Interviewer: The target is a type II toxin-antitoxin system RelE/ParE family toxin from Pseudomonadota.

Target sequence: MSKKINIKNFRDEWLDDFFEFSIPHKKIPSDIQITLLRKLDIINAATTWKDLRSPPGNRYEELSGKLNGYSSIRVNKQYRLIFKWVNGKAEDLYLDPHKY

Starting minibinder: MEELYNRLMEAFKEYVESGEPPFMIIQLEGNWIFVDYFPGDNMIEISIEKLEETGEFDVQVWDLGKGKAILLKRVITSSEDEVIEILADVVAQ

Predicted starting complex, target first:
Amino acid sequence: MSKKINIKNFRDEWLDDFFEFSIPHKKIPSDIQITLLRKLDIINAATTWKDLRSPPGNRYEELSGKLNGYSSIRVNKQYRLIFKWVNGKAEDLYLDPHKY
Amino acid sequence: MEELYNRLMEAFKEYVESGEPPFMIIQLEGNWIFVDYFPGDNMIEISIEKLEETGEFDVQVWDLGKGKAILLKRVITSSEDEVIEILADVVAQ
């Protein structure tokens, strides 16, 4: 039933619903939805954090400071996905509307 | 990179304007352009990095299928025409 393989959980239920059932939400702009779903599929298929360095457009980063222990990949110029990588799975995964 | 971005937008104007299949040219800060192309149930992402050391373009074509990223082609070139040609070959598939 669940599509989750290497995504353990999401921070926000609406992102979980988007991933599982393609349910839209006001915090997910319509113009990023196709790319967002694809980036979530990449995280879901990854078996090691190194898999997240490909394709290069992910711009994979390990974060520091208050986000120490979190990693990110880019969705586009403004949005990124942030998550913890724990025991081969992504946890507390959320969509961040970051302005660069 | 802005010159290459403008050339890509013009060369693939019909794909960008049509959006069927979805076709997006994305410029990220610095030396990066990405092209997301969704033929059928697939996703192809083409990454273009301008290498600061040489000024060359590192062009990579990735098949993102249903999650697994597979590198299909990588070309390092100084030619914007060759970059356009690589993308043209991808969309002609």

Designer: All structures and binding effects here are model predictions, so experiments might show something different.

Interviewer: On binder strand 3, E45 forms a salt bridge with target K39 and rests against P55. What does E45R do?

Designer: Predicted binding is about unchanged, so the baseline stays. The binder sits differently, however, with arginine touching target S30 and hydrogen bonding to Q33 and the I28 backbone.

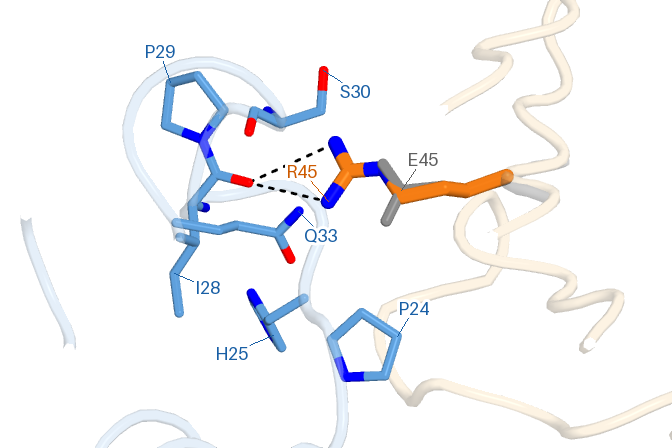
E45R near target I28, S30 and Q33, with the old binder overlaid on the new pose, the old side chain gray, the new orange and target residues blue. The close-ups each come from a single predicted structure, whose polar contacts are dashed; some don't hold up in repeat predictions, and the text doesn't count them.

Interviewer: Binder L64, on strand 4, touches target I42 and P55. How does L64M fare?

Designer: It is predicted to be tolerated, but isn't kept. Methionine reaches the same residues, probably because it is similarly hydrophobic and close in size.

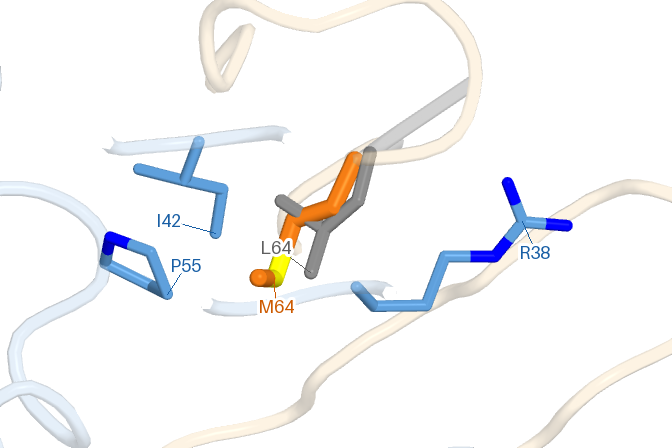
L64M beside target R38, I42 and P55.

Interviewer: What if binder E45, the partner of target K39, becomes lysine in E45K?

Designer: Little change in affinity is expected, and glutamate stays. The binder again repositions, with lysine hydrogen bonding to target S30 and the I28 backbone. Neither charge reversal therefore shows that a positive residue suits the original site.

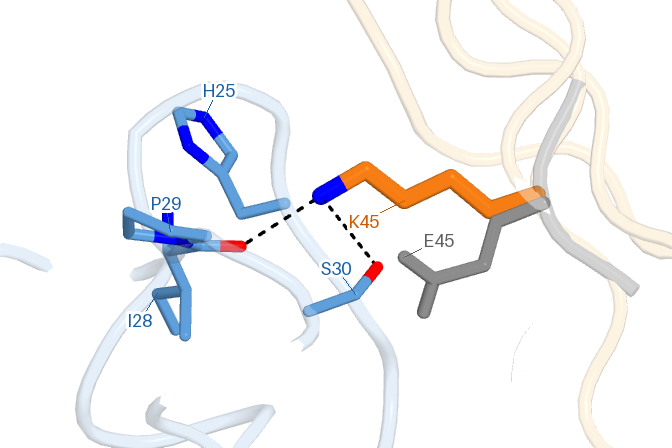
E45K near target I28 and S30, with the old binder overlaid on the new pose.

Interviewer: Binder loop residue P22 lies against target I34. What about P22I?

Designer: Predicted binding is essentially unchanged, and proline remains. Isoleucine also meets I34, apparently trading one nonpolar contact for another.

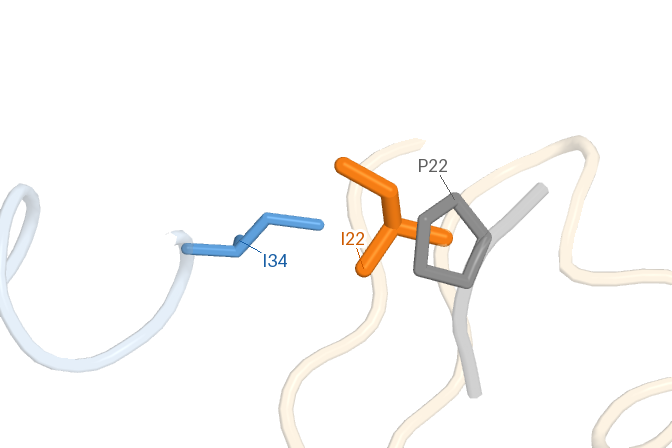
P22I beside target I34.

Interviewer: M43K and Q60Y come together. Binder M43, on strand 3, contacts target R38, while Q60, on strand 4, grazes P56.

Designer: The pair is predicted to be severely damaging and is dropped. No reliable binding arrangement emerges. Lysine near target R38 and K39 might be repelled, but the tyrosine could also be responsible.

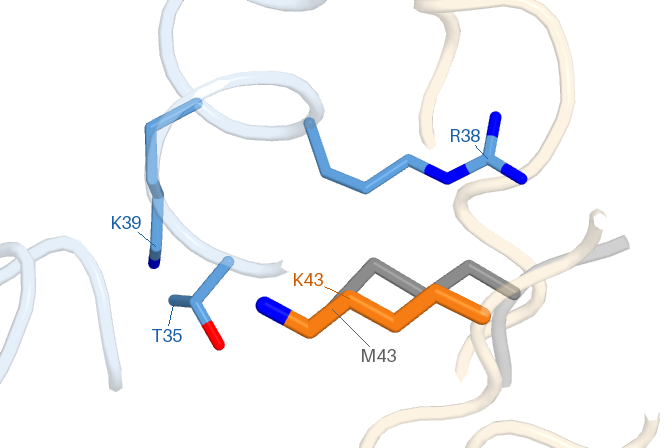
M43K with target T35, R38 and K39.

Interviewer: On binder strand 1, L28 touches target R74 and K77. What happens with L28Y?

Designer: This mutation is expected to enhance affinity, and the mutant becomes the baseline. Tyrosine lies against target R59 and R74, and binder F34 gains contact with both. Aromatic rings plausibly suit the flat charged groups of these arginines, outweighing losses such as binder E29's salt bridge to R74.

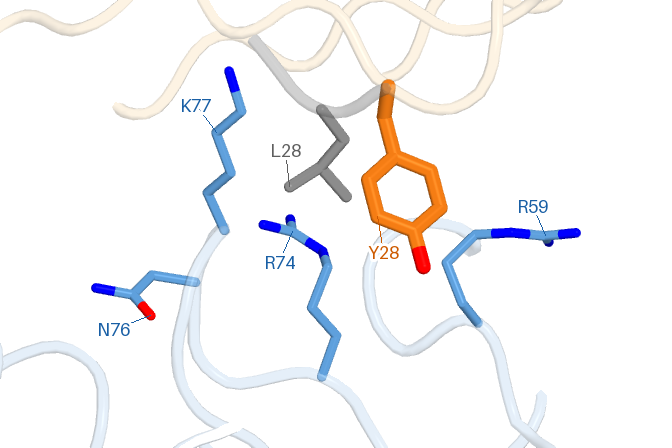
L28Y among target R59, R74, N76 and K77.

Interviewer: Binder loop residue E29 now sits near target E61, another negative charge. And E29D?

Designer: It is predicted to be tolerated, without displacing the baseline. Aspartate pairs with target R59, but binder E45 loses its salt bridges to K39 and R74, so the effects may cancel.

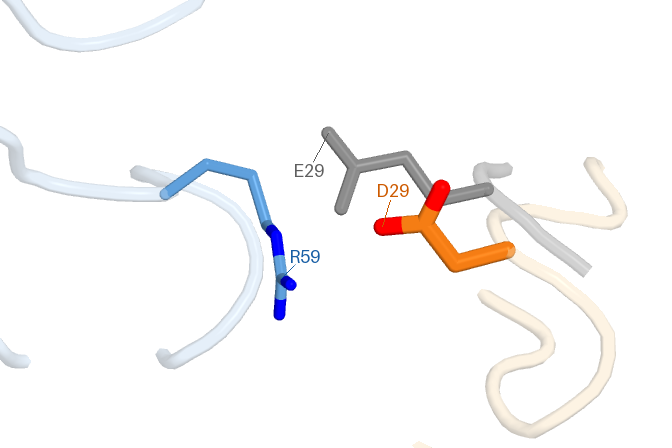
E29D beside target R59.

Interviewer: Take Q27F with F34D. Binder Q27, on strand 1, has no consistent contact, while F34, on strand 2, covers target P56, G57, R59 and R74.

Designer: Predicted binding is reduced, so neither is kept. Binder F27 makes a backbone hydrogen bond to target K77, but D34 only brushes G57. Losing the ring's broad coverage is a likely cause, though the mutations aren't separated.

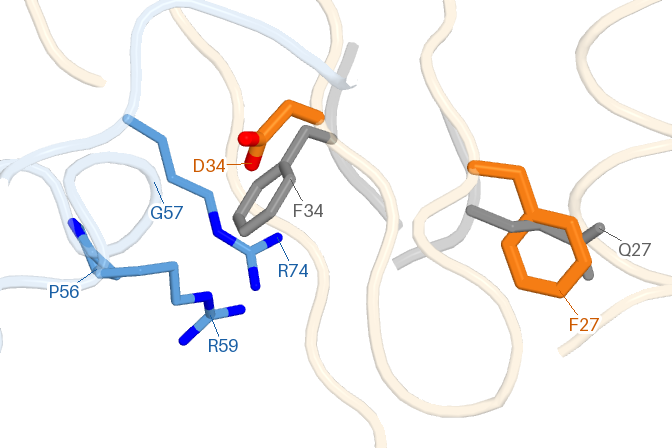
F34D and Q27F with target P56, G57, R59 and R74.

Interviewer: What about M43L with K68L? Binder M43 now contacts target T35 and R38, and K68, in a loop, just reaches target A45.

Designer: Predicted binding is greatly improved, and both enter the baseline. L43 keeps methionine's partners, while L68 settles against target A45, A46 and D51. Binder L64 also gains contact with R38. Leucine may cover the small, nonpolar alanines better than lysine does, but the credit belongs to the pair.

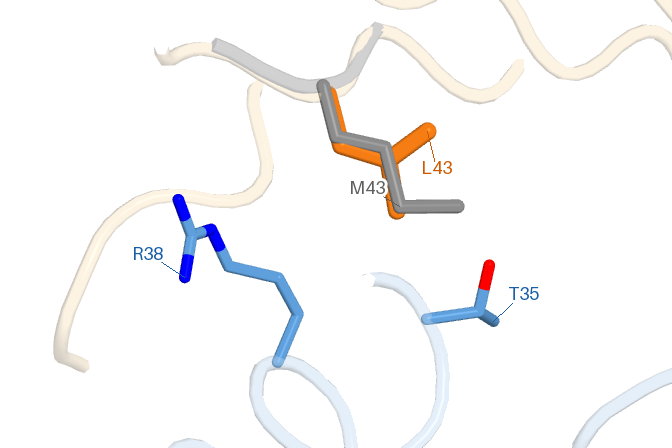
M43L beside target T35 and R38.

Interviewer: Binder loop residue G67 skims target D41, I42 and A45. How does G67E do?

Designer: It is expected to reduce affinity, so glycine stays. The contacts remain faint and don't explain the result. The loop may need glycine's flexibility, or target D41 may repel glutamate.

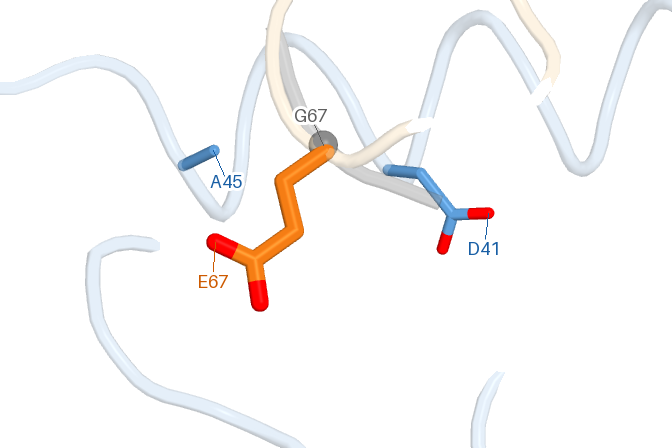
G67E near target D41 and A45.

Interviewer: And L68V, where the binder's leucine meets target A45, A46 and D51?

Designer: That is predicted to be damaging, and leucine is retained. Valine only grazes target I42 and A45, and binder D41 and L64 lose their backbone hydrogen bonds to target R38. Valine is hydrophobic too, so reach seems to matter.

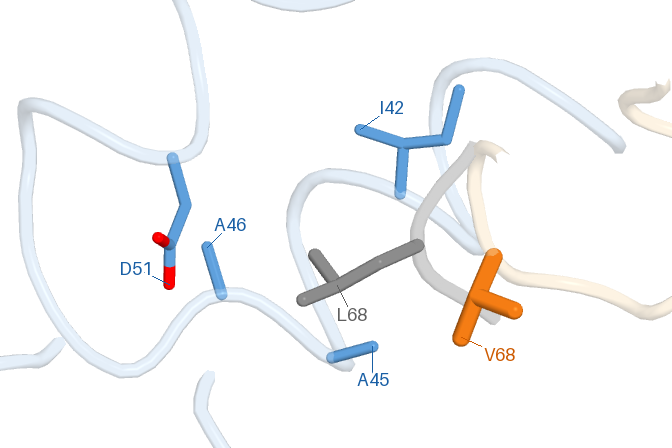
L68V with target I42, A45, A46 and D51.

Interviewer: Suppose E45Y accompanies L68E. Binder E45 bridges to target K39 and R74, and L68 covers the alanines beside target D51.

Designer: Predicted binding is sharply reduced, and the mutant is set aside. The binder cannot be placed with confidence. Removing the salt bridges and putting a negative charge near D51 could each contribute.

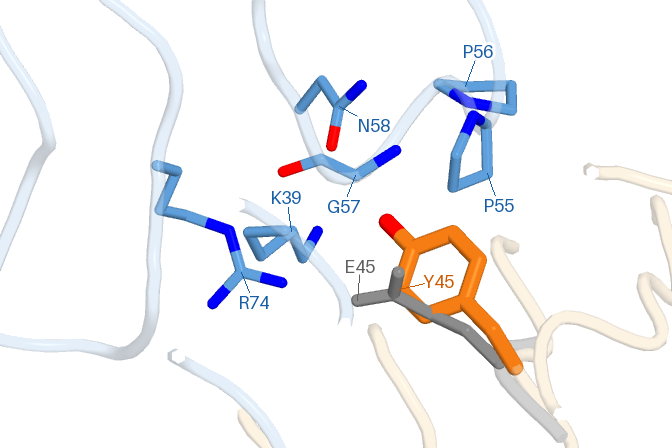
E45Y near target K39, P55 and R74, with the mutant overlaid on the earlier design's pose.

Interviewer: Binder Q60 now rests on target P56. What does Q60V do?

Designer: Affinity is expected to fall, so glutamine stays. Valine still touches P56, but binder Y28 loses target R59 and R74, and binder W32 loses R59. New contacts from binder Q27 to target R74 and K77 apparently don't compensate, suggesting an indirect cost at the aromatic patch.

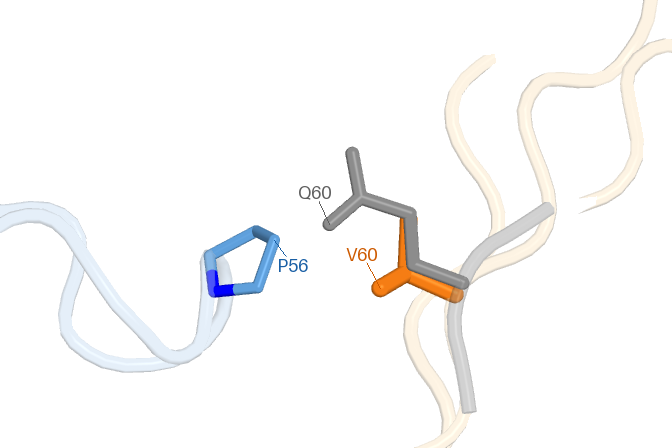
Q60V beside target P56.

Interviewer: Consider E45Q with L64Y. Binder E45 pairs with target K39 and R74, while L64 contacts R38, K39, I42 and P55.

Designer: Together they are predicted to be highly damaging, and the baseline holds. Tyrosine keeps leucine's contacts, but glutamine loses the salt bridges and merely brushes target G57. Binder F34 also loses R74. The missing charge is a plausible cause, though tyrosine's bulk can't be excluded.

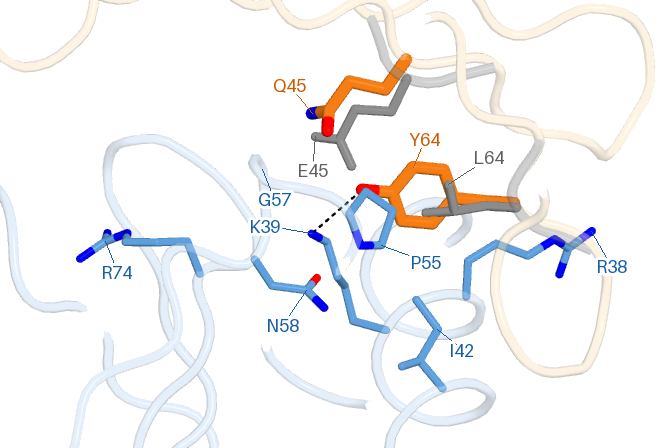
L64Y and E45Q with target R38, K39, I42, P55, G57 and R74.

Interviewer: What about L68R alone, replacing the binder leucine against target A45, A46 and D51?

Designer: It is expected to reduce affinity greatly and isn't adopted. No dependable placement is found. Although D51 offers an opposite charge, this patch seems to prefer a medium-sized nonpolar side chain.

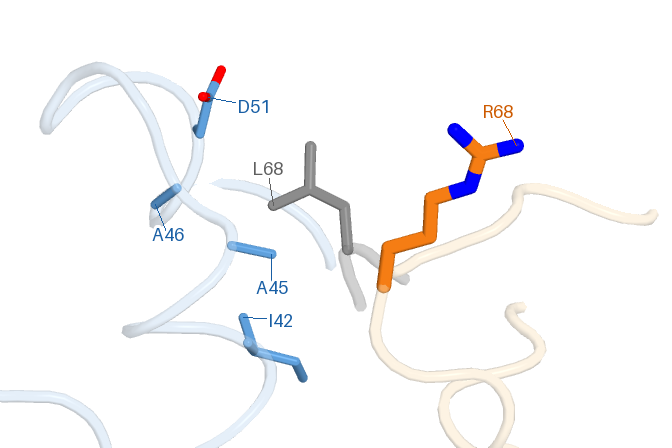
L68R with target I42, A45, A46 and D51.

Interviewer: Binder loop residue F38 leans on I34 in a target helix. How does F38I fare?

Designer: It is predicted to be advantageous and joins the baseline. Isoleucine still touches I34, while binder L64 loses its backbone hydrogen bond to target R38. These contacts don't account for the gain, though the smaller side chain may fit more comfortably.

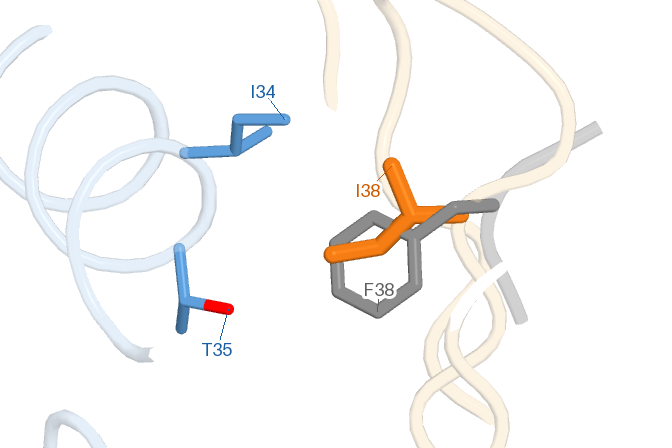
F38I beside target I34 and T35.

Interviewer: Which design comes out best overall?

Designer: The mutant carrying L28Y, F38I, M43L and K68L. Its predicted binding is greatly improved over the start, and its interface is modelled with confidence.

Final sequence: MEELYNRLMEAFKEYVESGEPPFMIIQYEGNWIFVDYIPGDNLIEISIEKLEETGEFDVQVWDLGKGLAILLKRVITSSEDEVIEILADVVAQ

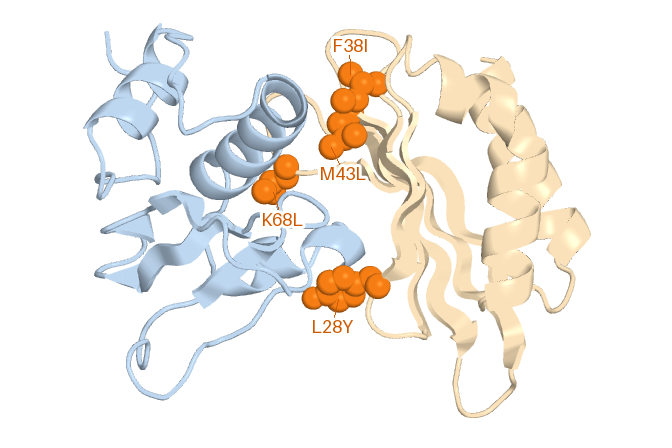
The final complex, with the target pale blue, the binder pale orange and side chains that differ from the start as orange spheres.

Interviewer: So what does this target want from a binder?

Designer: The predictions favor aromatic rings against target R59 and R74, supplied by binder Y28 and F34, with W32 spanning R59 and P56. Binder W62 covers target S54 to P56, with S47 and Q60 also meeting P56.

Along the target's helical surface, they favor aliphatic side chains: binder I38 on I34, L43 on T35 and R38, and L64 around I42. Binder position 68 does best with leucine, which reaches target A45, A46 and D51. Glutamate at binder position 45 complements target K39 and R74 in this arrangement, although positive residues there are tolerated in the starting design with a different pose.

The predictions argue against shortening or charging binder L68, and against G67E and Q60V. F34D, M43K and neutral replacements for E45 also deserve caution, though each appears only alongside another mutation.